# Side-chain chemistry of a minibinder against a Nocardia DUF4254 protein

A mostly helical surface that mixes tryptophans, leucines and alanines with charged side chains poses a double problem. A binder has to cover nonpolar groups without leaving nearby charges cut off from both water and a partner. The DUF4254 domain-containing protein of Nocardia bovistercoris presented such a site.

Target sequence: MTTEYLGSRIGIGALPPCSALLRAFGESVDRPEHSILEVARELAECHERRYRAVLAARAPGASSGVIAAGARLLDDIDRRRGELVGRIDRWVAANIAHRAGASLHTETLGAVIDRLASKWIVAQRALGAKAMSERPPGLEGEAHLHWTRLAELADGYQDLITDVIEHRRRLPVW

Starting minibinder, 64 residues: DREVGRVILMMLTEEELEATMDFMEENRGDDDAIKAYLKRNFSFMNDPEADAFIEYYREYAARR

This is the structural model for those sequences.
């Protein structure tokens, strides 16, 4: 009986595994096999640009013109984030079968991935700051806290996609 | 530190983890070689990530 084998091959790209998602945040993928991974990479890039813009806008001595330009940049980045989340959620609506008996998850997949991308950037930045020779008291604890929260969110994503694939949960599409 | 190593472990496929474990076993005691391997093979790893992963894996292997 080969029907499950063919279905397995056709369905291999239904939802990306956690490893692929986290890899998409941290490295360029030459030809992403999954559109969600492409969007996830763009979300991570948005969060990195956002992090830098916030730092620049809050630098000592920033002029009112620099602060205003920073605020406009943040608005543009956040608007693009909303568009990217929408692309993930439309993909889910188009490609993930609705299972009426499954429990409804409280967040859209786009929102889950956006939060995970944000935590990835913050965790990476905190680890980089800790590695520098000048470490203020508490910086080491902050890196640990951020990586703990990242790990928890990554675990949650893995559980979510497993439950969706096994028809125990369903994703909201709005 | 442990959470960094754990997240990095999550990021590796089974194939990548097996190859990495083989390399680390063949090069026990040579952290510079292991770190170079990690950074060469995994572009998401910079020095702090590689250091954390080596420490995490060493603790994991010691429990076996």
């Amino acid at each position: 009986m080969t029907t499950e084998y063919l279905g397995s091959r056709i369905g291999i790209g239904a939802l990306p595994p956690c490893s692929a998602l986290l890899r998409a945040f941290g490295e360029s993928v030459d030809r992403p096999e999954h559109s969600i991974l492409e969007v996830a990479r763009e979300l991570a890039e948005c969060h990195e640009r956002r992090y830098r813009a916030v730092l620049a806008a809050r630098a000592p001595g920033a002029s009112s013109g620099v602060i205003a330009a920073g605020a406009r940049l943040l608005d543009d980045i956040d608007r693009r984030r909303g568009e990217l989340v929408g692309r993930i959620d439309r993909w889910v609506a188009a490609n993930i079968a609705h299972r009426a008996g499954a429990s409804l998850h409280t967040e859209t997949l786009g929102a889950v991935i956006d939060r995970l991308a944000s935590k990835w950037i913050v965790a990476q930045r905190a680890l980089g700051a800790k590695a520098m020779s000048e470490r203020p008291p508490g910086l080491e604890g902050e890196a640990h806290l951020h990586w703990t929260r990242l790990a928890e969110l990554a675990d949650g994503y893995q559980d979510l996609i497993t439950d969706v694939i096994e028809h125990r949960r369903r994703l909201p599409v709005w | 530190d442990r959470e960094v190593g754990r997240v990095i472990l999550m990021m590796l496929t089974e194939e990548e983890l097996e190859a990495t474990m083989d390399f680390m076993e063949e090069n026990r005691g040579d952290d510079d070689a292991i770190k170079a391997y990690l950074k060469r093979n995994f572009s998401f790893m910079n020095d702090p990530e590689a250091d954390a992963f080596i420490e995490y894996y060493r603790e994991y292997a010691a429990r076996r």

All structures and changes in binding described here were computed, and none was measured. Each round made paired substitutions in the binder and compared the variant with the parent, the best design up to that point. Because substitutions came together, their separate contributions could only be inferred.

## Round 1: Glu3Trp and Ser43Asp

Glu3, in the binder's first helix, lay against the target's Trp147 and Thr148, while the loop residue Ser43 grazed the target's Gly26 and Glu27. The calculation was essentially indifferent to the pair, and the parent was kept.

Trp3 added contacts with the target's His144 and Ala151 and a hydrogen bond to Thr148, while Asp43 only brushed Glu27. Either the extra contact was worth little, or placing an acid near an acid offset it.

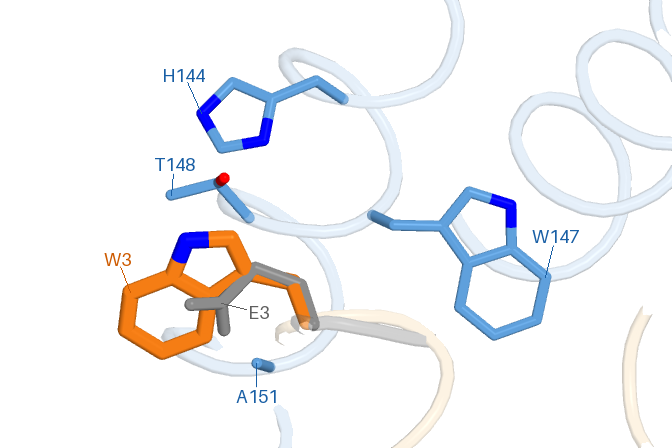
Glu3Trp beside the target's His144, Trp147, Thr148 and Ala151, with the old side chain gray, the new one orange and target residues blue. In every panel, a dashed line is a polar contact in that particular model; some don't hold up in repeat predictions, and the text doesn't count them.

## Round 2: Phe44Ile and Glu49Leu

The binder's loop residue Phe44 rested on the target's Arg23, Gly26 and Glu27. Glu49, in the fourth helix, hydrogen-bonded to the target's Gln124 and touched Leu127. This variant was disfavored by the calculation.

Ile44 lost Arg23, and Leu49 reached the target's Trp147 but gave up the hydrogen bond. Aliphatic side chains were probably poor replacements for a ring beside an arginine and a polar group beside an amide.

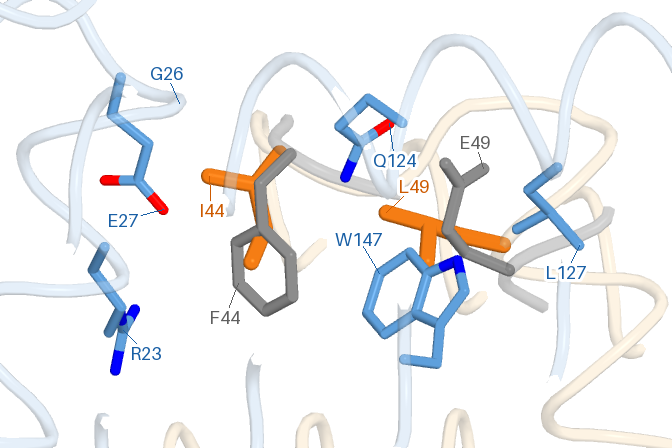
Phe44Ile and Glu49Leu with the target's Arg23, Gly26, Glu27, Gln124, Leu127 and Trp147.

## Round 3: Val4Trp and Ser43Leu

Val4, in the first helix, sat against the target's Leu127 and Trp147, and Ser43 lay at the edge of the interface. The calculation strongly disfavored these substitutions.

No reliable bound arrangement emerged, so new contacts could not be read. An indole may have been too large for the space that valine filled.

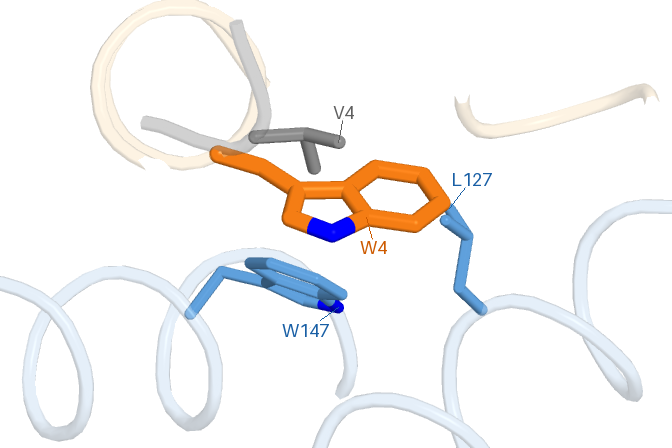
Val4Trp near the target's Leu127 and Trp147, with the variant laid onto the parent's pose.

## Round 4: Met11Gln and Pro48Ile

Met11, in the first helix, contacted the target's Leu22, Arg23 and Trp120, and made a backbone hydrogen bond with Arg23. Pro48, in the fourth helix, touched the target's Leu127 and Ala131. The pair was disfavored.

Both new residues kept those partners, so lost contacts at these positions did not explain the result. Burying a polar amide against leucine and tryptophan may have cost more than burying methionine's thioether.

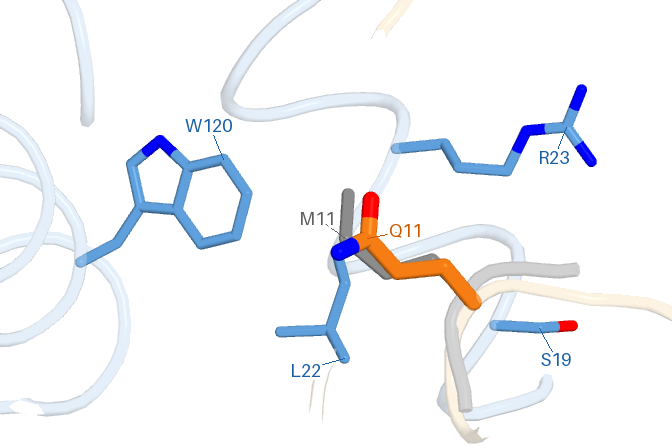
Met11Gln among the target's Ser19, Leu22, Arg23 and Trp120.

## Round 5: Arg6His and Glu16Gln

Arg6, in the binder's first helix, formed a salt bridge with the target's Asp155, and Glu16, in the second, formed one with the target's Arg23. The calculation came out heavily against the variant.

The complex could not be modelled with confidence. Glutamine is neutral and histidine mostly so, making the loss of both ion pairs a likely cause.

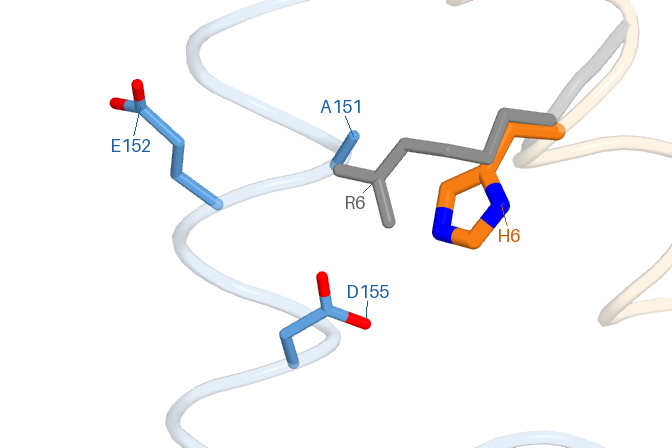
Arg6His near the target's Ala151, Glu152 and Asp155.

## Round 6: Arg6Phe and Phe42Tyr

The parent's Arg6 still paired with the target's Asp155, and its loop residue Phe42 had only a glancing contact with the target's Arg23. This combination was strongly disfavored.

Phe6 lay on the target's Ala151 without a salt bridge, while Tyr42 remained as marginal as its predecessor. The missing positive charge therefore seemed the likelier explanation.

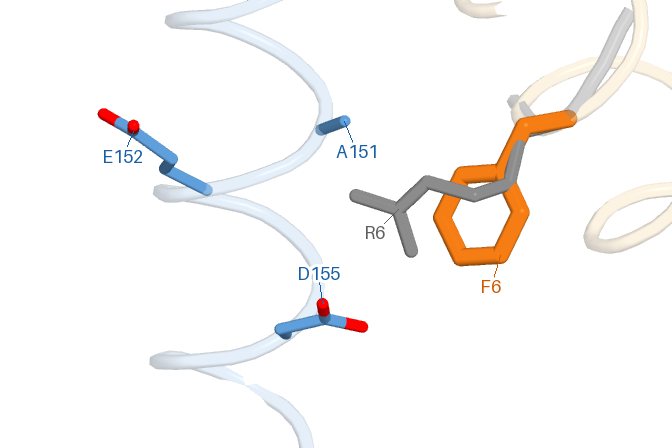
Arg6Phe beside the target's Ala151, Glu152 and Asp155.

## Round 7: Thr13Asp and Glu49Lys

Thr13, in the loop after the first helix, had no lasting target contact. Glu49 hydrogen-bonded to the target's Gln124 and leaned on Leu127. The calculation favored the pair, and both substitutions entered the parent.

Asp13 just reached the target's Ser19, and Lys49 preserved both of glutamate's interactions. An amide can donate or accept hydrogen bonds, so Gln124 could partner either charge, unlike the leucine of round 2. Elsewhere, the binder's Met10 gained the target's Ala154, but it had done so in rejected variants too. The contacts left the gain unexplained.

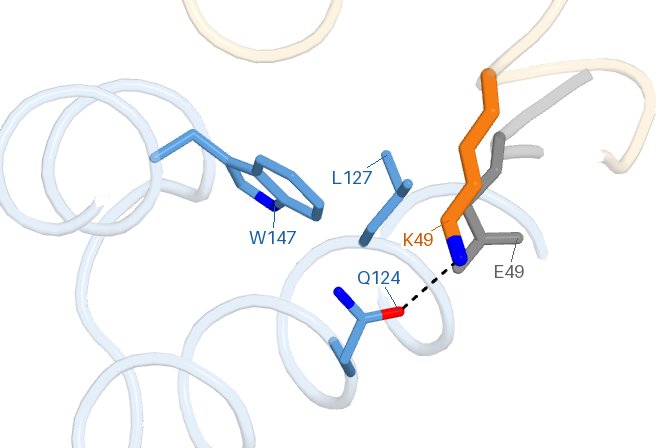
Glu49Lys with the target's Gln124, Leu127 and Trp147.

## Round 8: Asp13Tyr and Glu16Tyr

The binder's Asp13 skimmed the target's Ser19, and Glu16 held the salt bridge to the target's Arg23. Tyrosines at both positions were disfavored by a wide margin.

The prediction gave no dependable placement for the binder. Two acids had become bulky neutral rings, presumably removing the attraction to Arg23.

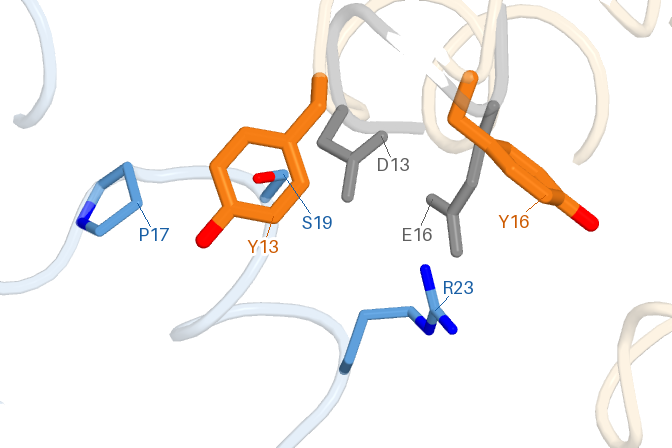
Asp13Tyr and Glu16Tyr, laid onto the parent's pose, near the target's Pro17, Ser19 and Arg23.

## Round 9: Leu12Met and Pro48Met

The binder's loop residue Leu12 lightly touched the target's Ser19, and Pro48 rested on the target's Leu127. The calculation sharply disfavored the two methionines.

The bound structure was too uncertain to interpret, and such modest starting contacts did not explain the penalty. An effect on the binder's own fold was possible.

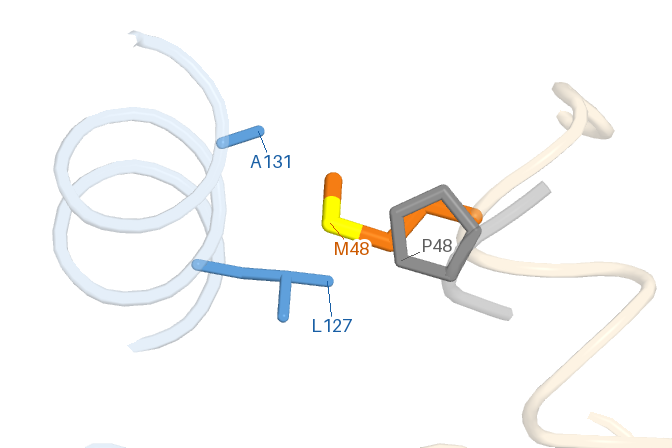
Pro48Met near the target's Leu127 and Ala131.

## Round 10: Asp1Tyr and Arg6Phe

Asp1, at the binder's amino terminus, brushed the target's His144, while Arg6 bridged to the target's Asp155. The result was strongly disfavored.

No trustworthy complex was obtained. Arg6Phe had now fared badly with two different companions, which pointed toward the lost charge and left Asp1Tyr hard to judge.

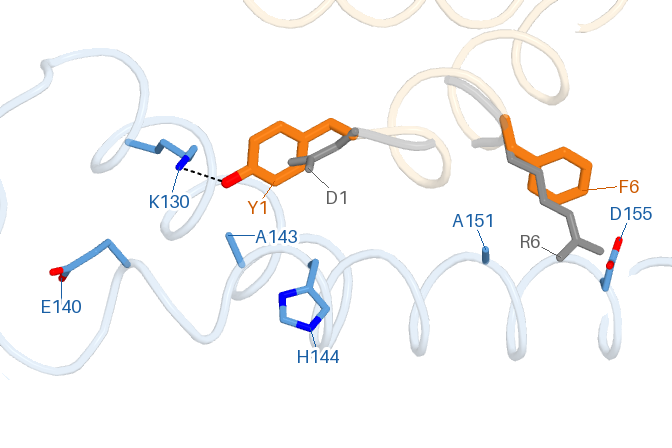
Asp1Tyr and Arg6Phe with target residues including His144, Ala151 and Asp155.

## Round 11: Ile8Met and Arg40Glu

Neither Ile8, in the binder's first helix, nor Arg40, in its third, touched the target consistently. These substitutions were favored by the calculation and carried forward.

Met8 reached the target's Trp147, plausibly because a longer, unbranched chain could extend to the indole. Glu40 stayed out of contact, although an electrostatic or folding contribution could not be excluded.

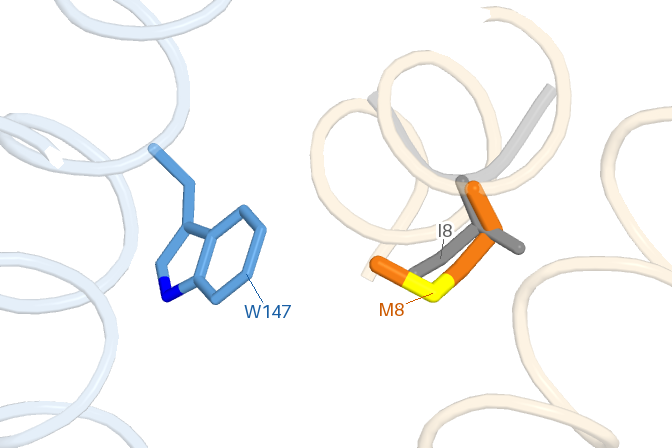
Ile8Met beside the target's Trp147.

## Round 12: Val4Ala and Glu16Asp

Val4 lay against the target's Leu127 and Trp147, and Glu16 paired with the target's Arg23. Shortening both side chains was disfavored.

Ala4 touched only Trp147. Asp16 kept the salt bridge, but the binder's Met11 lost its backbone hydrogen bond with Arg23, and Met10 lost contact with the target's Asp155. A shorter acid may have shifted the arginine, or alanine may have underfilled its space.

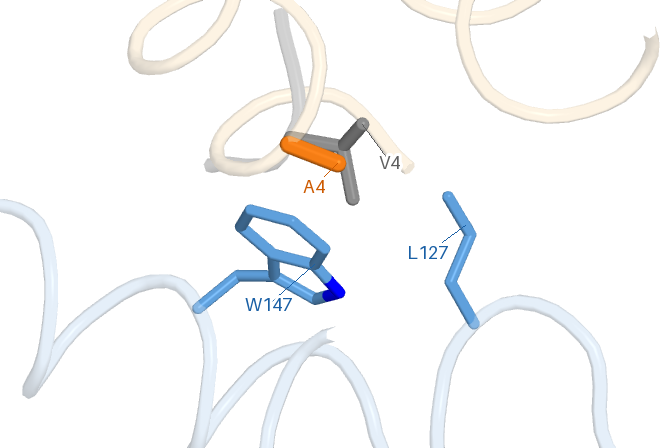
Val4Ala next to the target's Leu127 and Trp147.

## Round 13: Val7Thr and Phe44Met

Val7, in the first helix, nestled among the target's Trp147, Leu150 and Ala151, and Phe44 lay on the target's Arg23. The calculation disfavored this pair severely.

It produced no credible binding geometry. Threonine nearly matches valine in shape, so a hydroxyl in nonpolar surroundings was a plausible cost, alongside the loss of the ring at position 44.

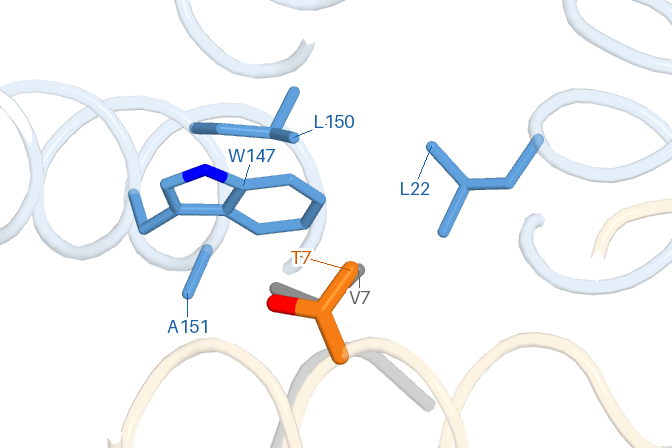
Val7Thr among the target's Leu22, Trp147, Leu150 and Ala151.

## Round 14: Met8Val and Met11Trp

The binder's Met8 touched the target's Trp147, and Met11 sat among the target's Leu22, Arg23 and Trp120. Replacing both was strongly disfavored.

Val8, short and branched like the earlier isoleucine, made no persistent contact. Trp11 retained methionine's interactions, reached Trp147 and hydrogen-bonded to the backbone of Leu22. These additions did not rescue the variant, perhaps because the large ring strained the fit.

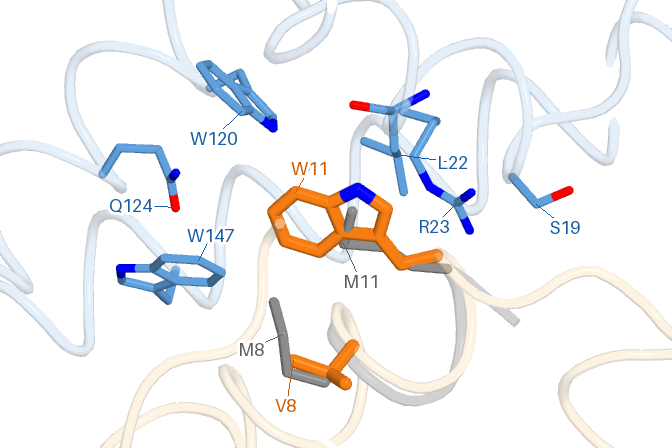
Met11Trp and Met8Val with target residues including Leu22, Arg23, Trp120 and Trp147.

## Round 15: Val4Ile and Phe44Asn

In the parent, Val4 contacted the target's Leu127 and Trp147, and Phe44 covered the target's Arg23. The calculation weighed heavily against the new pair.

Ile4 kept only Trp147, and Asn44 touched the target's Gly26 instead of Arg23. A new hydrogen bond from the binder's Glu3 to the target's His144 did not compensate. Losing the ring beside the arginine probably contributed, and isoleucine may have fitted less well than valine.

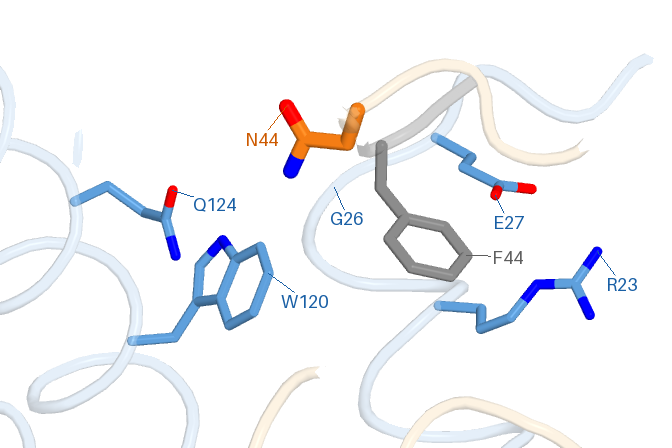
Phe44Asn near the target's Arg23, Gly26, Glu27, Trp120 and Gln124.

## Round 16: Glu16Met and Phe44Leu

Both binder residues engaged the target's Arg23, Glu16 by charge and Phe44 by packing. Their replacement was disfavored by the calculation.

Met16 touched the arginine without an ion pair, and Leu44 contacted the target's Gly26 and Trp120 instead. Nonpolar bulk apparently could not stand in for an acid and an aromatic ring.

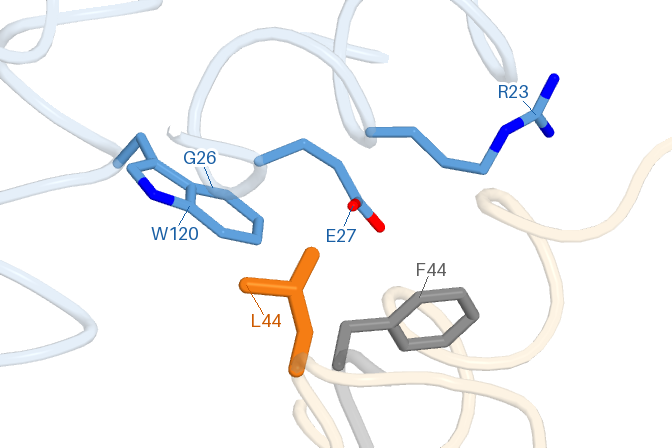
Phe44Leu near the target's Arg23, Gly26, Glu27 and Trp120.

## Round 17: Glu3Pro and Arg6Lys

The binder's Glu3 rested on the target's Trp147 and Thr148, while Arg6 touched the target's Ala151 and paired with Asp155. The calculation favored this variant, which became the parent.

Pro3 kept glutamate's partners and added the target's His144. Proline is often tolerated in a helix's first turn, and it may have stiffened the backbone while supplying a compact nonpolar surface. Lys6 lost Ala151 but preserved the salt bridge, suggesting that charge mattered more than arginine's shape.

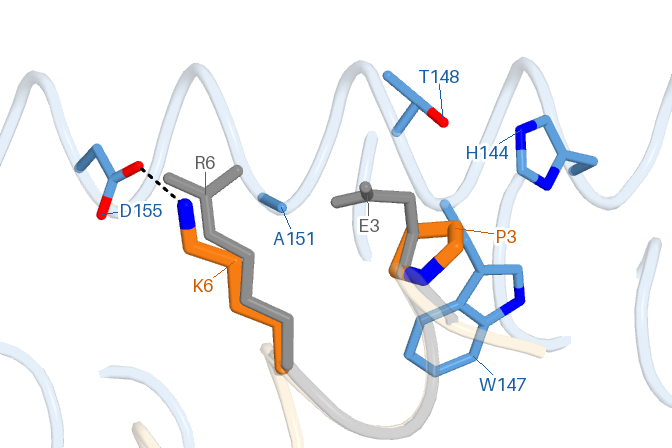
Glu3Pro and Arg6Lys with the target's His144, Trp147, Thr148, Ala151 and Asp155.

## Round 18: Glu14Asp and Pro48Val

Neither Glu14, in the binder's second helix, nor Pro48 had a stable target contact in this parent. The pair was neither favored nor disfavored appreciably, so the parent stood.

Asp14 remained out of contact, and Val48 touched the target's Leu127 without evident benefit. Both positions seemed peripheral.

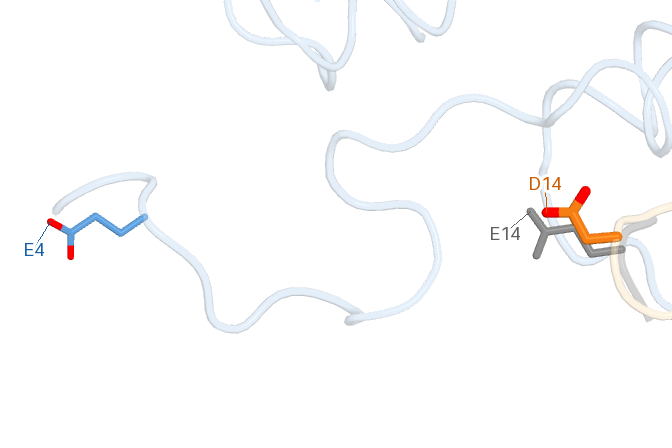
Glu14Asp with the target's Glu4.

## The resulting design

The best design came from round 17 and carried Glu3Pro, Arg6Lys, Ile8Met, Thr13Asp, Arg40Glu and Glu49Lys. The calculation favored it greatly over the start and modelled its interface with confidence.

Final sequence: DRPVGKVMLMMLDEEELEATMDFMEENRGDDDAIKAYLKENFSFMNDPKADAFIEYYREYAARR

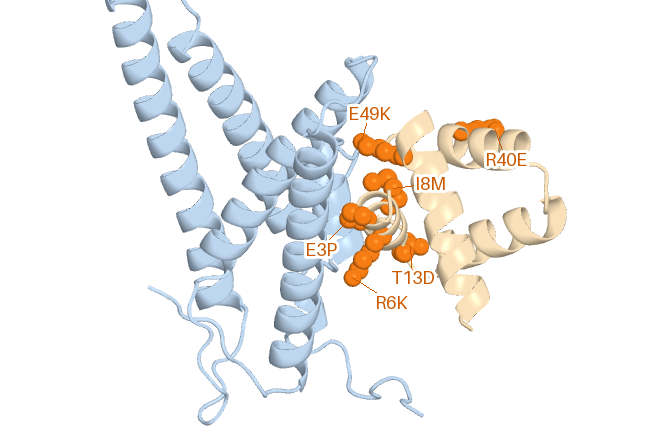
The whole final complex, with the target pale blue, the binder pale orange and side chains that differ from the start as orange spheres.

## What the predictions favored at this site

The binder's first helix carried most of the interface. The predictions favored compact nonpolar side chains around the target's Trp147, namely Pro3, Val4 and Val7, with the longer Met8 reaching the same ring. The binder's Met10 lay on the target's Ala154 and Asp155, and Met11 fitted against Leu22, Arg23 and Trp120.

Around this core, the predictions favored complementary polar chemistry: a positive charge at binder position 6 for the target's Asp155, glutamate at 16 and phenylalanine at 44 for its Arg23, and a hydrogen-bonding side chain such as lysine at 49 for its Gln124.

The changes to avoid, judged from paired substitutions, were neutralizing either salt bridge, putting polar groups at binder positions 7 or 11, resizing Val4 or Met11, and removing the ring at 44. Extra contacts alone did not reliably improve predicted binding.